The target is a Novosphingobium protein of the glyoxalase/bleomycin resistance/extradiol dioxygenase family, or possibly one domain of it: MTVKGLDHVNIIAGDLDETARFYGDLLGLRRGETPGTAMGFKGAWLHDASGTPIIHLMAWNDDRHADLNRGSATGSIDHVALACEDFAGTLARCEALGVEHRVNDRKYGDLRQVFVRDPNNVMLELNFAGD

We start from this 92-residue minibinder: SVSEEEKQIARRFLAHLRELLAKGDFDPLYVKLLLDEVVAFASPDPKASAALRVDANEFKEAREAGDRERMRAALQRFIEKFEAYVRSLEAQ

A model of the two together, with the target as the first chain:
């Protein structure tokens, strides 16, 4: 089977609501219901500007995730890169929300980058190409 | 051990899947997304989860091809495997 692209990233959230708020407040990702929420499954989908659910969240569950390190690092995944717009607005929100961040301002041509960690210690590389 | 709440969620997933198969006029995108979520639900049992993913992937391929008969067959096989998983939870 030929890969057609990255479909989504699934994050096991130590605190589902806090995680969804982080992505909503900082990056404007819209939280939506999943088919499983009506069944009682604790999760959420986070939609980008085009309406695509690019991030899936599921709440940490002791039975389901017993073999994982709760609140741990992402293993061999160093970061997740997101294509973003509104560099200045994003920085302003980082400051207003008290989100620790690092900036690469056009270190590689016209690309500007902001690096932040989500509440689950997932490193995000926010890329602003020609913002 | 598996909590009663987790068993109830499994039962509700199974009942919903059976209803969709029986009606036959399901929304393919909705079902594809539901199957992905059921696979995630079953992740504590890697063997069960992997077996379910086979039919979830076949359903996805059938949807991309617009082949409703293949979609129904994949959903039926998925349900059979998930029934077995639910029974294993009930025994705990």
């Amino acid at each position: 089977m030929t890969v057609k692209g990255l479909d989504h990233v699934n994050i096991i959230a130590g605190d589902l609501d806090e995680t969804a708020r982080f992505y909503g407040d900082l990056l404007g990702l819209r939280r939506g219901e999943t088919p499983g929420t009506a069944m009682g499954f604790k999760g959420a989908w986070l939609h980008d500007a085009s309406g695509t659910p690019i991030i899936h969240l599921m709440a940490w569950n002791d039975d389901r995730h017993a073999d994982l390190n709760r609140g741990s690092a992402t293993g061999s995944i160093d970061h997740v890169a997101l294509a973003c717009e509104d560099f200045a607005g994003t920085l302003a929100r980082c400051e207003a929300l008290g989100v620790e961040h690092r900036v690469n301002d056009r270190k590689y041509g016209d690309l500007r980058q902001v690096f932040v960690r989500d509440p689950n210690n997932v490193m995000l590389e926010l890329n602003f190409a020609g913002d | 051990s598996v909590s009663e709440e987790e068993k109830q969620i499994a039962r509700r997933f199974l009942a919903h899947l059976r209803e969709l198969l029986a009606k036959g006029d399901f929304d393919p995108l909705y079902v594809k997304l539901l199957l992905d979520e059921v696979v995630a639900f079953a992740s504590p049992d890697p063997k069960a989860s992997a077996a379910l993913r086979v039919d979830a992937n076949e359903f996805k391929e059938a949807r991309e091809a617009g082949d409703r008969e293949r979609m129904r067959a994949a959903l039926q096989r998925f349900i059979e495997k998930f029934e077995a998983y639910v029974r294993s939870l009930e025994a705990q």

The site is mostly loop: target T34, P35, G36 and M39 through K42, along with N61, D63 and R64. Strands contribute W45, H56 and M58. The binder faces it with helix 1, carrying E6, I9, R12, F13 and H16, and helix 2, carrying Y30, L33, L34, E37 and its own F41. Everything we say about structure and binding is predicted by computation, and none of it is measured.

We begin with V2I+E37I, which is about as likely to bind as the starting design, by the model. Binder E37 hydrogen-bonds to target T34 and the backbone of G36, and rests against F41. Isoleucine trades those bonds for nonpolar contact with target T34, P35, F41 and W45, perhaps an even exchange. Binder position 2 only grazes target D63 either way, while binder S3 gains a hydrogen bond to it. The starting design remains the parent sequence, our best so far and the basis for the next round.

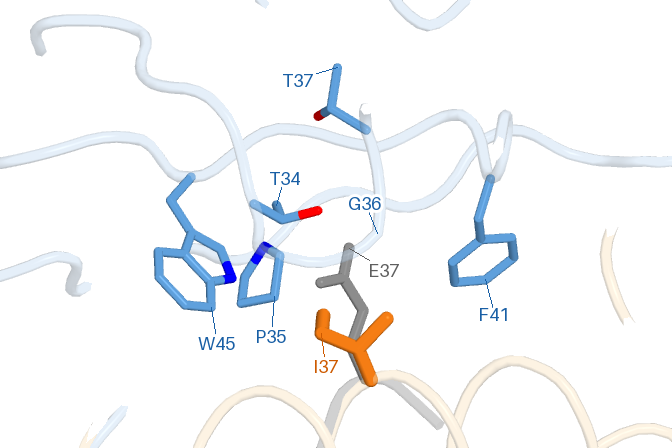
E37I beside target T34, P35, G36, T37, F41 and W45, with the old side chain gray, the new one orange and the target blue. The close-ups each come from a single predicted structure, whose polar contacts are dashed; the text counts only contacts that most of the models share.

R12A+F41R is expected to be a much weaker binder. In helix 1, R12 lies against target M39 and hydrogen-bonds to its backbone; in helix 2, binder F41 contacts target F41 and R64. The model cannot place the variant reliably. Losing the M39 bond or bringing a positive charge near target R64 could each be responsible.

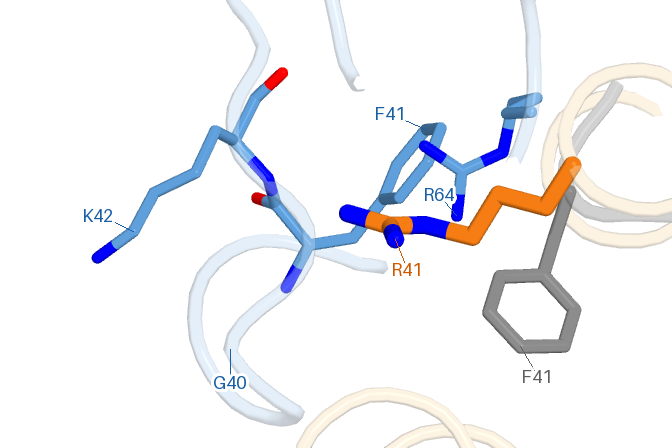
F41R, overlaid on the parent's pose, with target G40, F41, K42 and R64.

Next comes F41V+E61S, and the model finds it more likely to bind. Valine still touches target F41 but gives up the packing and backbone hydrogen bond with R64. Binder position 61, in helix 3, has no consistent target contact before or after. A smaller side chain may fit more comfortably at 41, though we cannot separate the replacements. Both enter the parent sequence.

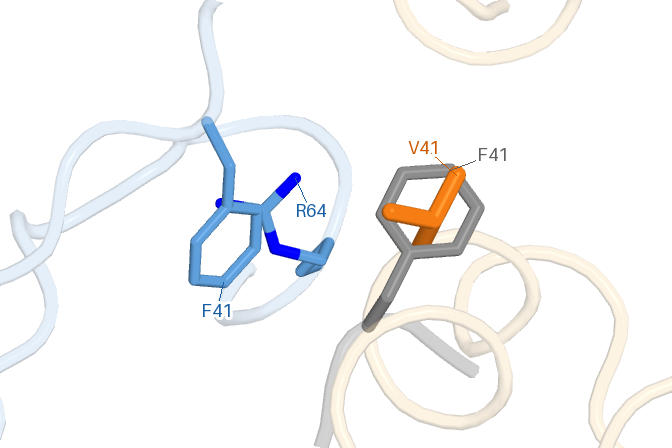
F41V with target F41 and R64.

With E37D, we expect a far weaker binder. Aspartate retains the hydrogen bonds to target T34 and G36 and the contact with F41, and binder A40 now touches that ring too. The contacts do not explain the drop. Since isoleucine was tolerated, one possibility is that a shortened, poorly seated charge costs more here than having no charge at all.

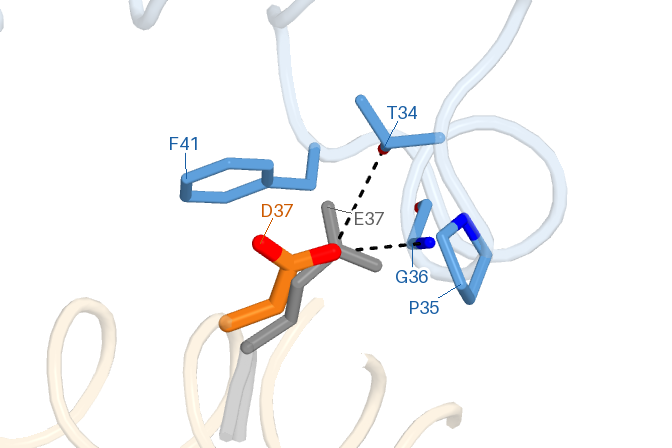
E37D with target T34, P35, G36 and F41.

A40E leaves the predicted likelihood of binding essentially unchanged. This helix 2 alanine only brushes target M58 and R64. Glutamate packs against both and against target F41, forms a salt bridge with R64 and hydrogen-bonds to H65. The cost of taking a charge out of water may cancel those gains. We keep alanine.

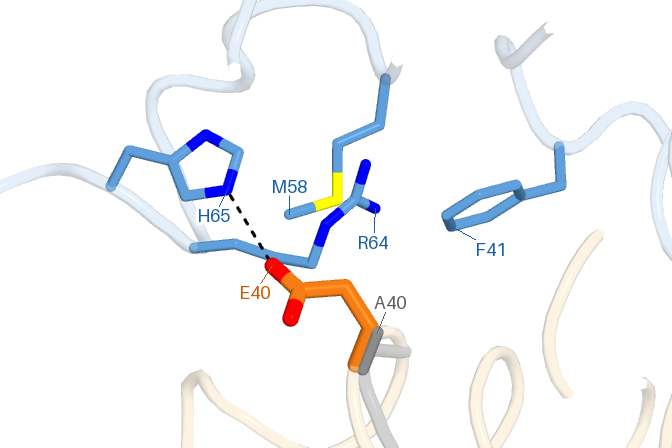
A40E with target F41, M58, R64 and H65.

The pair I9F+Y30W is much less likely to bind, by the model. Binder position 9 sits against target G40 with either side chain. Tryptophan at 30 extends the tyrosine's contact with target P35 to T34 and W45, and binder E6 picks up contact with D63. Added bulk may spoil the fit, but this round cannot tell us at which position.

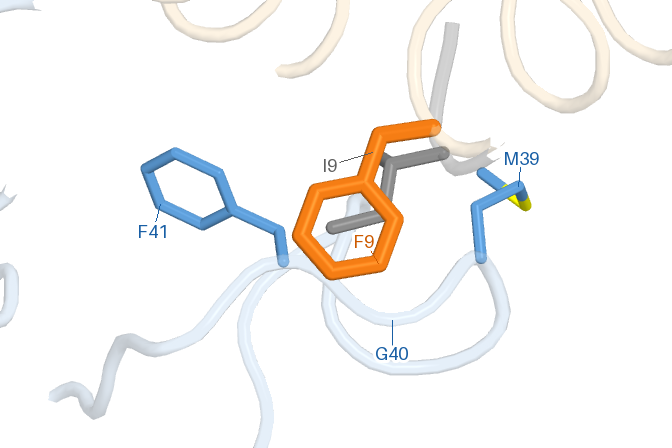
I9F with target M39, G40 and F41.

E6N is expected to be a stronger binder. In helix 1, the glutamate contacts and hydrogen-bonds to target N61 and forms a salt bridge with R64. Asparagine gives up that bridge and hydrogen-bonds to both N61 and D63. A neutral amide can donate to D63, which a glutamate would repel, so it plausibly suits this loop better. N6 joins the parent sequence.

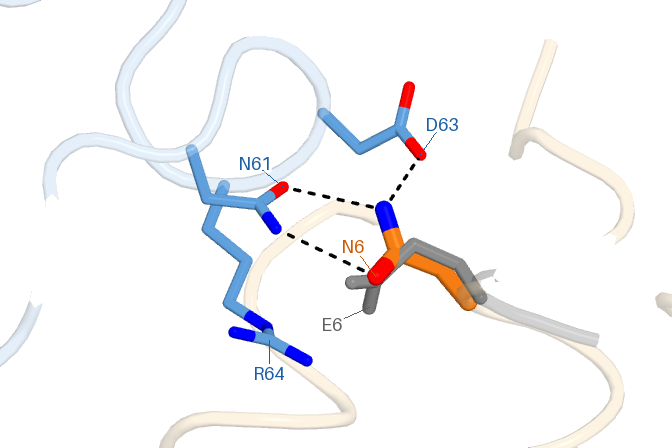
E6N with target N61, D63 and R64.

For E5D+I9F, the prediction is a far weaker binder. Binder position 5 loses a faint contact with target K42, F9 again lies on G40, and binder N6 adds packing against D63. I9F has now appeared in two large setbacks, which suggests that a ring fits poorly against the glycine, although it always has a companion replacement.

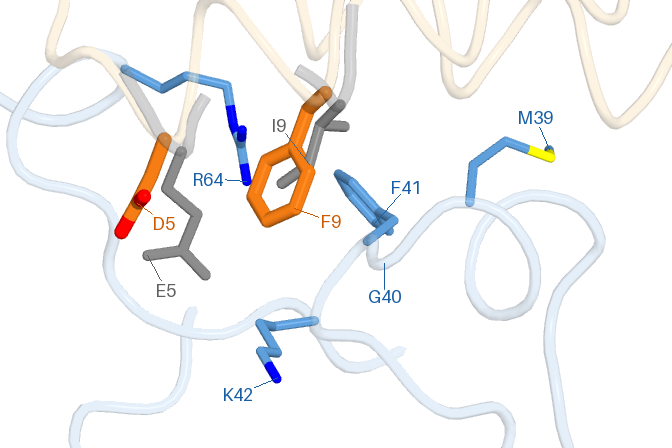
I9F and E5D with target M39, G40, F41, K42 and R64.

The model rates N6Q+Y30W less likely to bind. The longer glutamine hydrogen-bonds to target R64 in place of N61 and D63, while binder W30 again covers T34, P35 and W45. Asparagine's shorter reach may matter, but the tryptophan could also contribute to the loss.

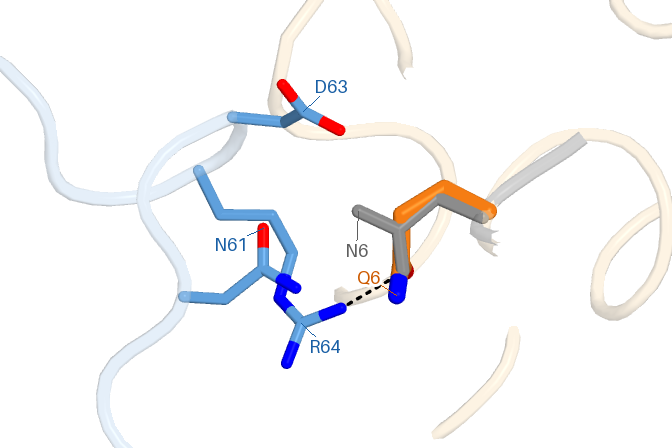
N6Q with target N61, D63 and R64.

S3A+R12W is expected to bind much more weakly. In the parent sequence, loop residue S3 hydrogen-bonds to target D63 through both backbone and side chain. Alanine lacks the hydroxyl, and tryptophan is unlikely to reproduce the bond from binder R12 to the M39 backbone. No dependable arrangement of the complex emerges, so these remain possible causes.

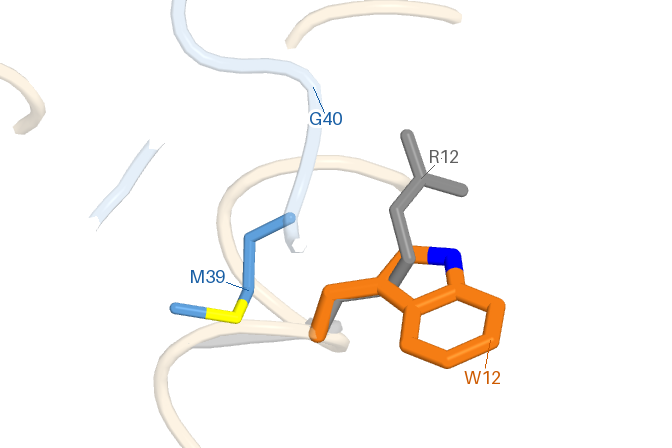
R12W, overlaid on the parent's pose, with target M39 and G40.

L34W+V41L is also far less likely to bind, by the model. In helix 2, L34 rests on target P35 and V41 on target F41. Both replacements stay hydrophobic but grow, and the variant's placement is uncertain. Tryptophan may be too large, though we cannot clear the leucine.

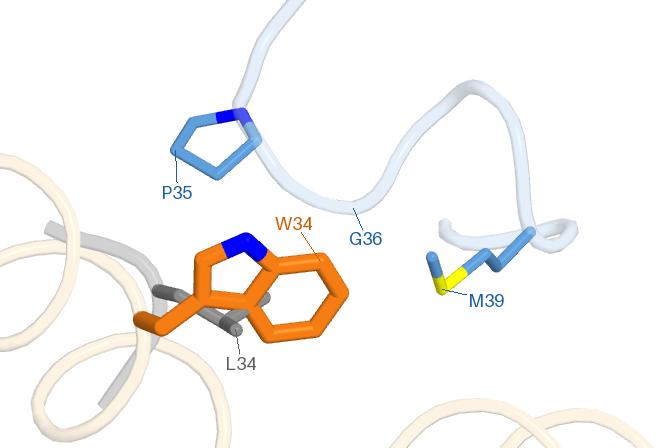
L34W with target P35, G36 and M39.

We expect a much weaker binder from F13Y+L33R. Tyrosine keeps the helix 1 contacts with target G36, M39 and F41, and arginine, like the leucine before it, lies against W45. Binder E37 shifts its packing from target F41 to P35. Each replacement brings a polar group into a largely nonpolar contact, which may be costly.

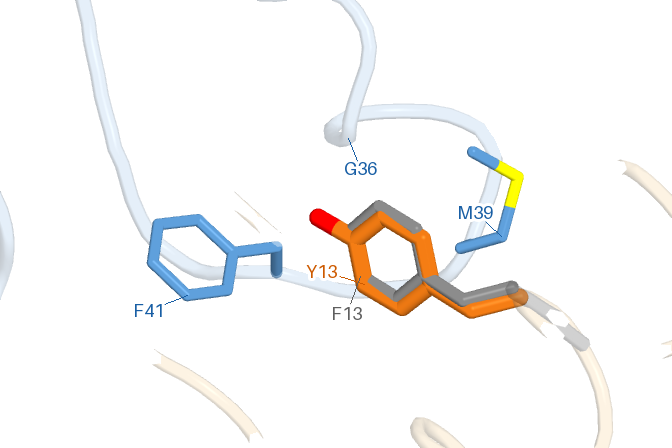
F13Y with target G36, M39 and F41.

R12I+V41D makes binding far less likely in the model, which finds no trustworthy position for it. Isoleucine's side chain cannot hydrogen-bond to the target M39 backbone, and aspartate puts a charge where valine meets target F41. Every variant lacking binder R12 has fared badly, but each carries a second change.

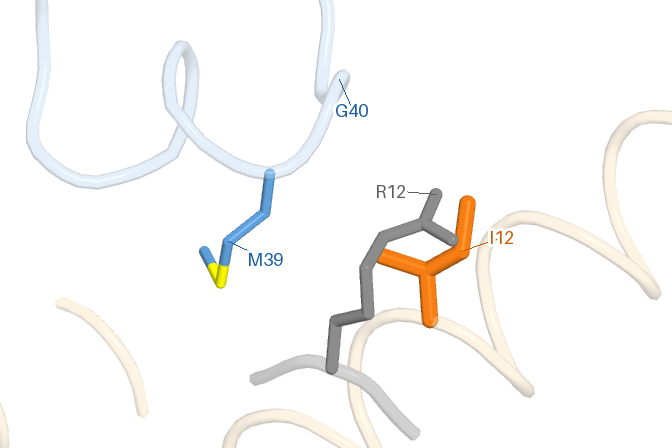
R12I with target M39 and G40.

S3Y+F13Y is expected to be a far weaker binder, again without a reliable placement. It swaps the small serine that bonds to target D63 for a large ring, and adds a hydroxyl where binder F13 meets target G36, M39 and F41. This second setback with F13Y raises suspicion of that hydroxyl without isolating it.

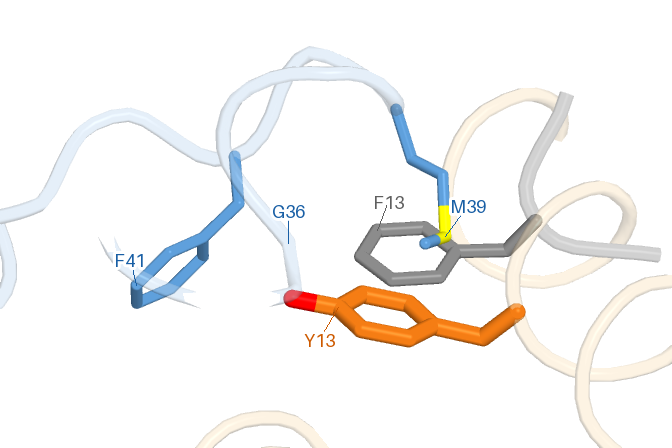
F13Y with target G36, M39 and F41.

L34K, on its own, is much less likely to bind, by the model. Leucine offers a nonpolar surface to target P35, and with lysine the model no longer settles on a complex. The likely lesson is that this spot accommodates a charge poorly.

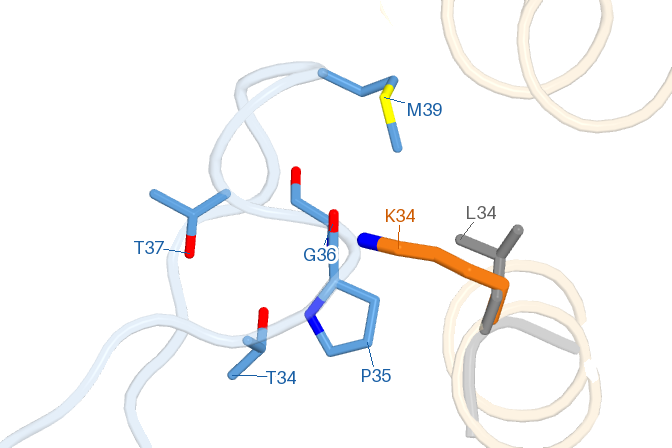
L34K, overlaid on the parent's pose, with target T34, P35, G36, T37 and M39.

V41Q is expected to bind about as well as the parent sequence. Where valine packs against target F41, glutamine only skims F41 and R64, while the backbone of binder A40 gains a hydrogen bond to R64. Close packing at 41 therefore seems dispensable. Valine stays.

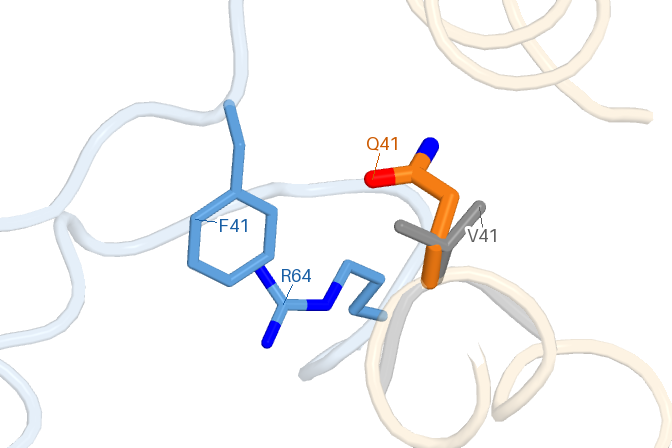
V41Q with target F41 and R64.

With I9S, the model predicts a far weaker binder. Isoleucine covers target G40; serine instead hydrogen-bonds to the M39 backbone, and binder R12 loses its own bond there. A glycine leaves the backbone exposed, and a medium-sized aliphatic side chain seems to cover it better than either a small hydroxyl or a ring.

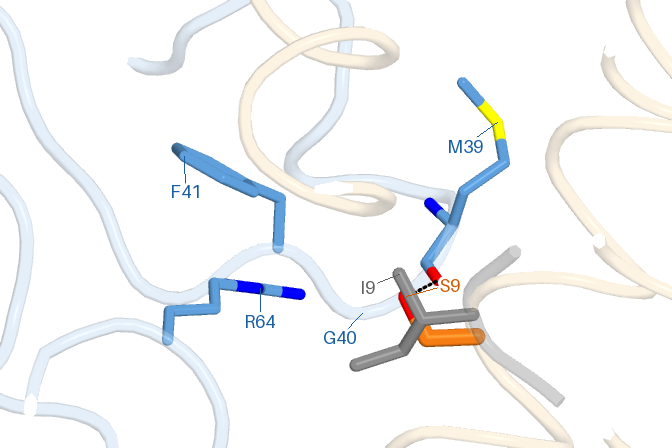
I9S with target M39, G40, F41 and R64.

L33F+L34F is expected to be a stronger binder. Binder F33 keeps the contact with target W45 and reaches H56, while F34 spreads from P35 to G36 and M39. These flat, nonpolar rings probably fill space that the leucines leave open, and at 34 without the greater bulk of tryptophan. The gain belongs to the pair, and both are carried forward.

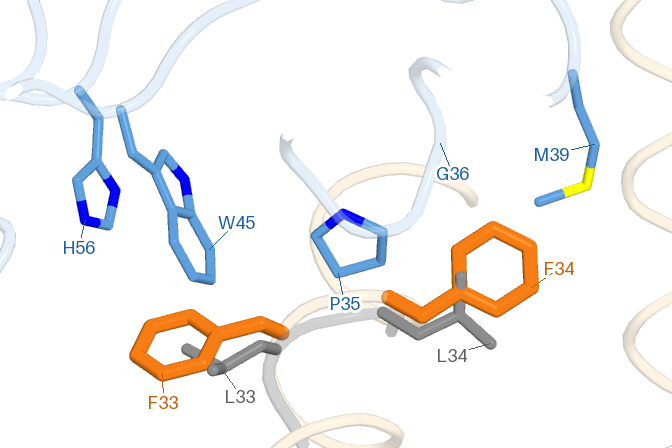
L34F and L33F with target P35, G36, M39, W45 and H56.

That gives us the best design overall, E6N+L33F+L34F+F41V+E61S. It has a confidently predicted interface and is far more likely to bind than the starting design, by the model: SVSEENKQIARRFLAHLRELLAKGDFDPLYVKFFLDEVVAVASPDPKASAALRVDANEFKSAREAGDRERMRAALQRFIEKFEAYVRSLEAQ

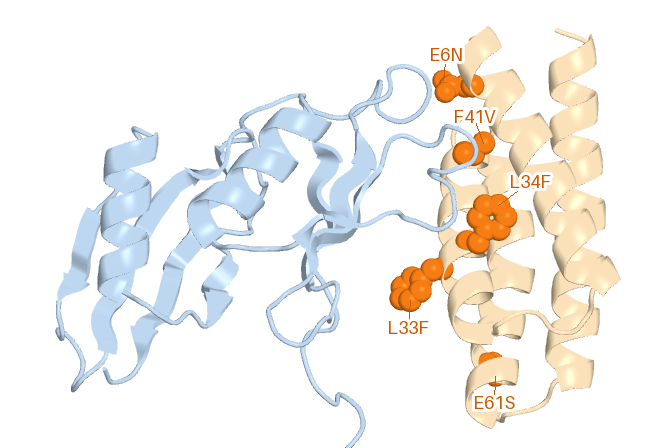
The whole final complex, with the target pale blue, the binder pale orange and the side chains that differ from the start as orange spheres.

So what does this target want? The predictions favor close nonpolar cover over its loop from P35 to F41 and the neighboring W45 and H56. On the binder, that means isoleucine at 9, phenylalanine at 13, and phenylalanines together at 33 and 34, with H16 and Y30 alongside. They also favor well-placed hydrogen bonds: a short neutral amide at 6 for target N61 and D63, and, on evidence from paired replacements only, S3 for D63 and R12 for the M39 backbone. Binder position 37 accepts glutamate or, in the pair tried, isoleucine, and position 41 accepts valine or glutamine.

The clearest things to avoid, by the model, are serine at 9, lysine at 34 and aspartate at 37. Paired replacements also caution against phenylalanine at 9, tyrosine at 13, tryptophan at 30 or 34, arginine at 33 and a charge at 41. A salt bridge to target R64 brings no evident advantage, and added contacts alone do not ensure stronger predicted binding.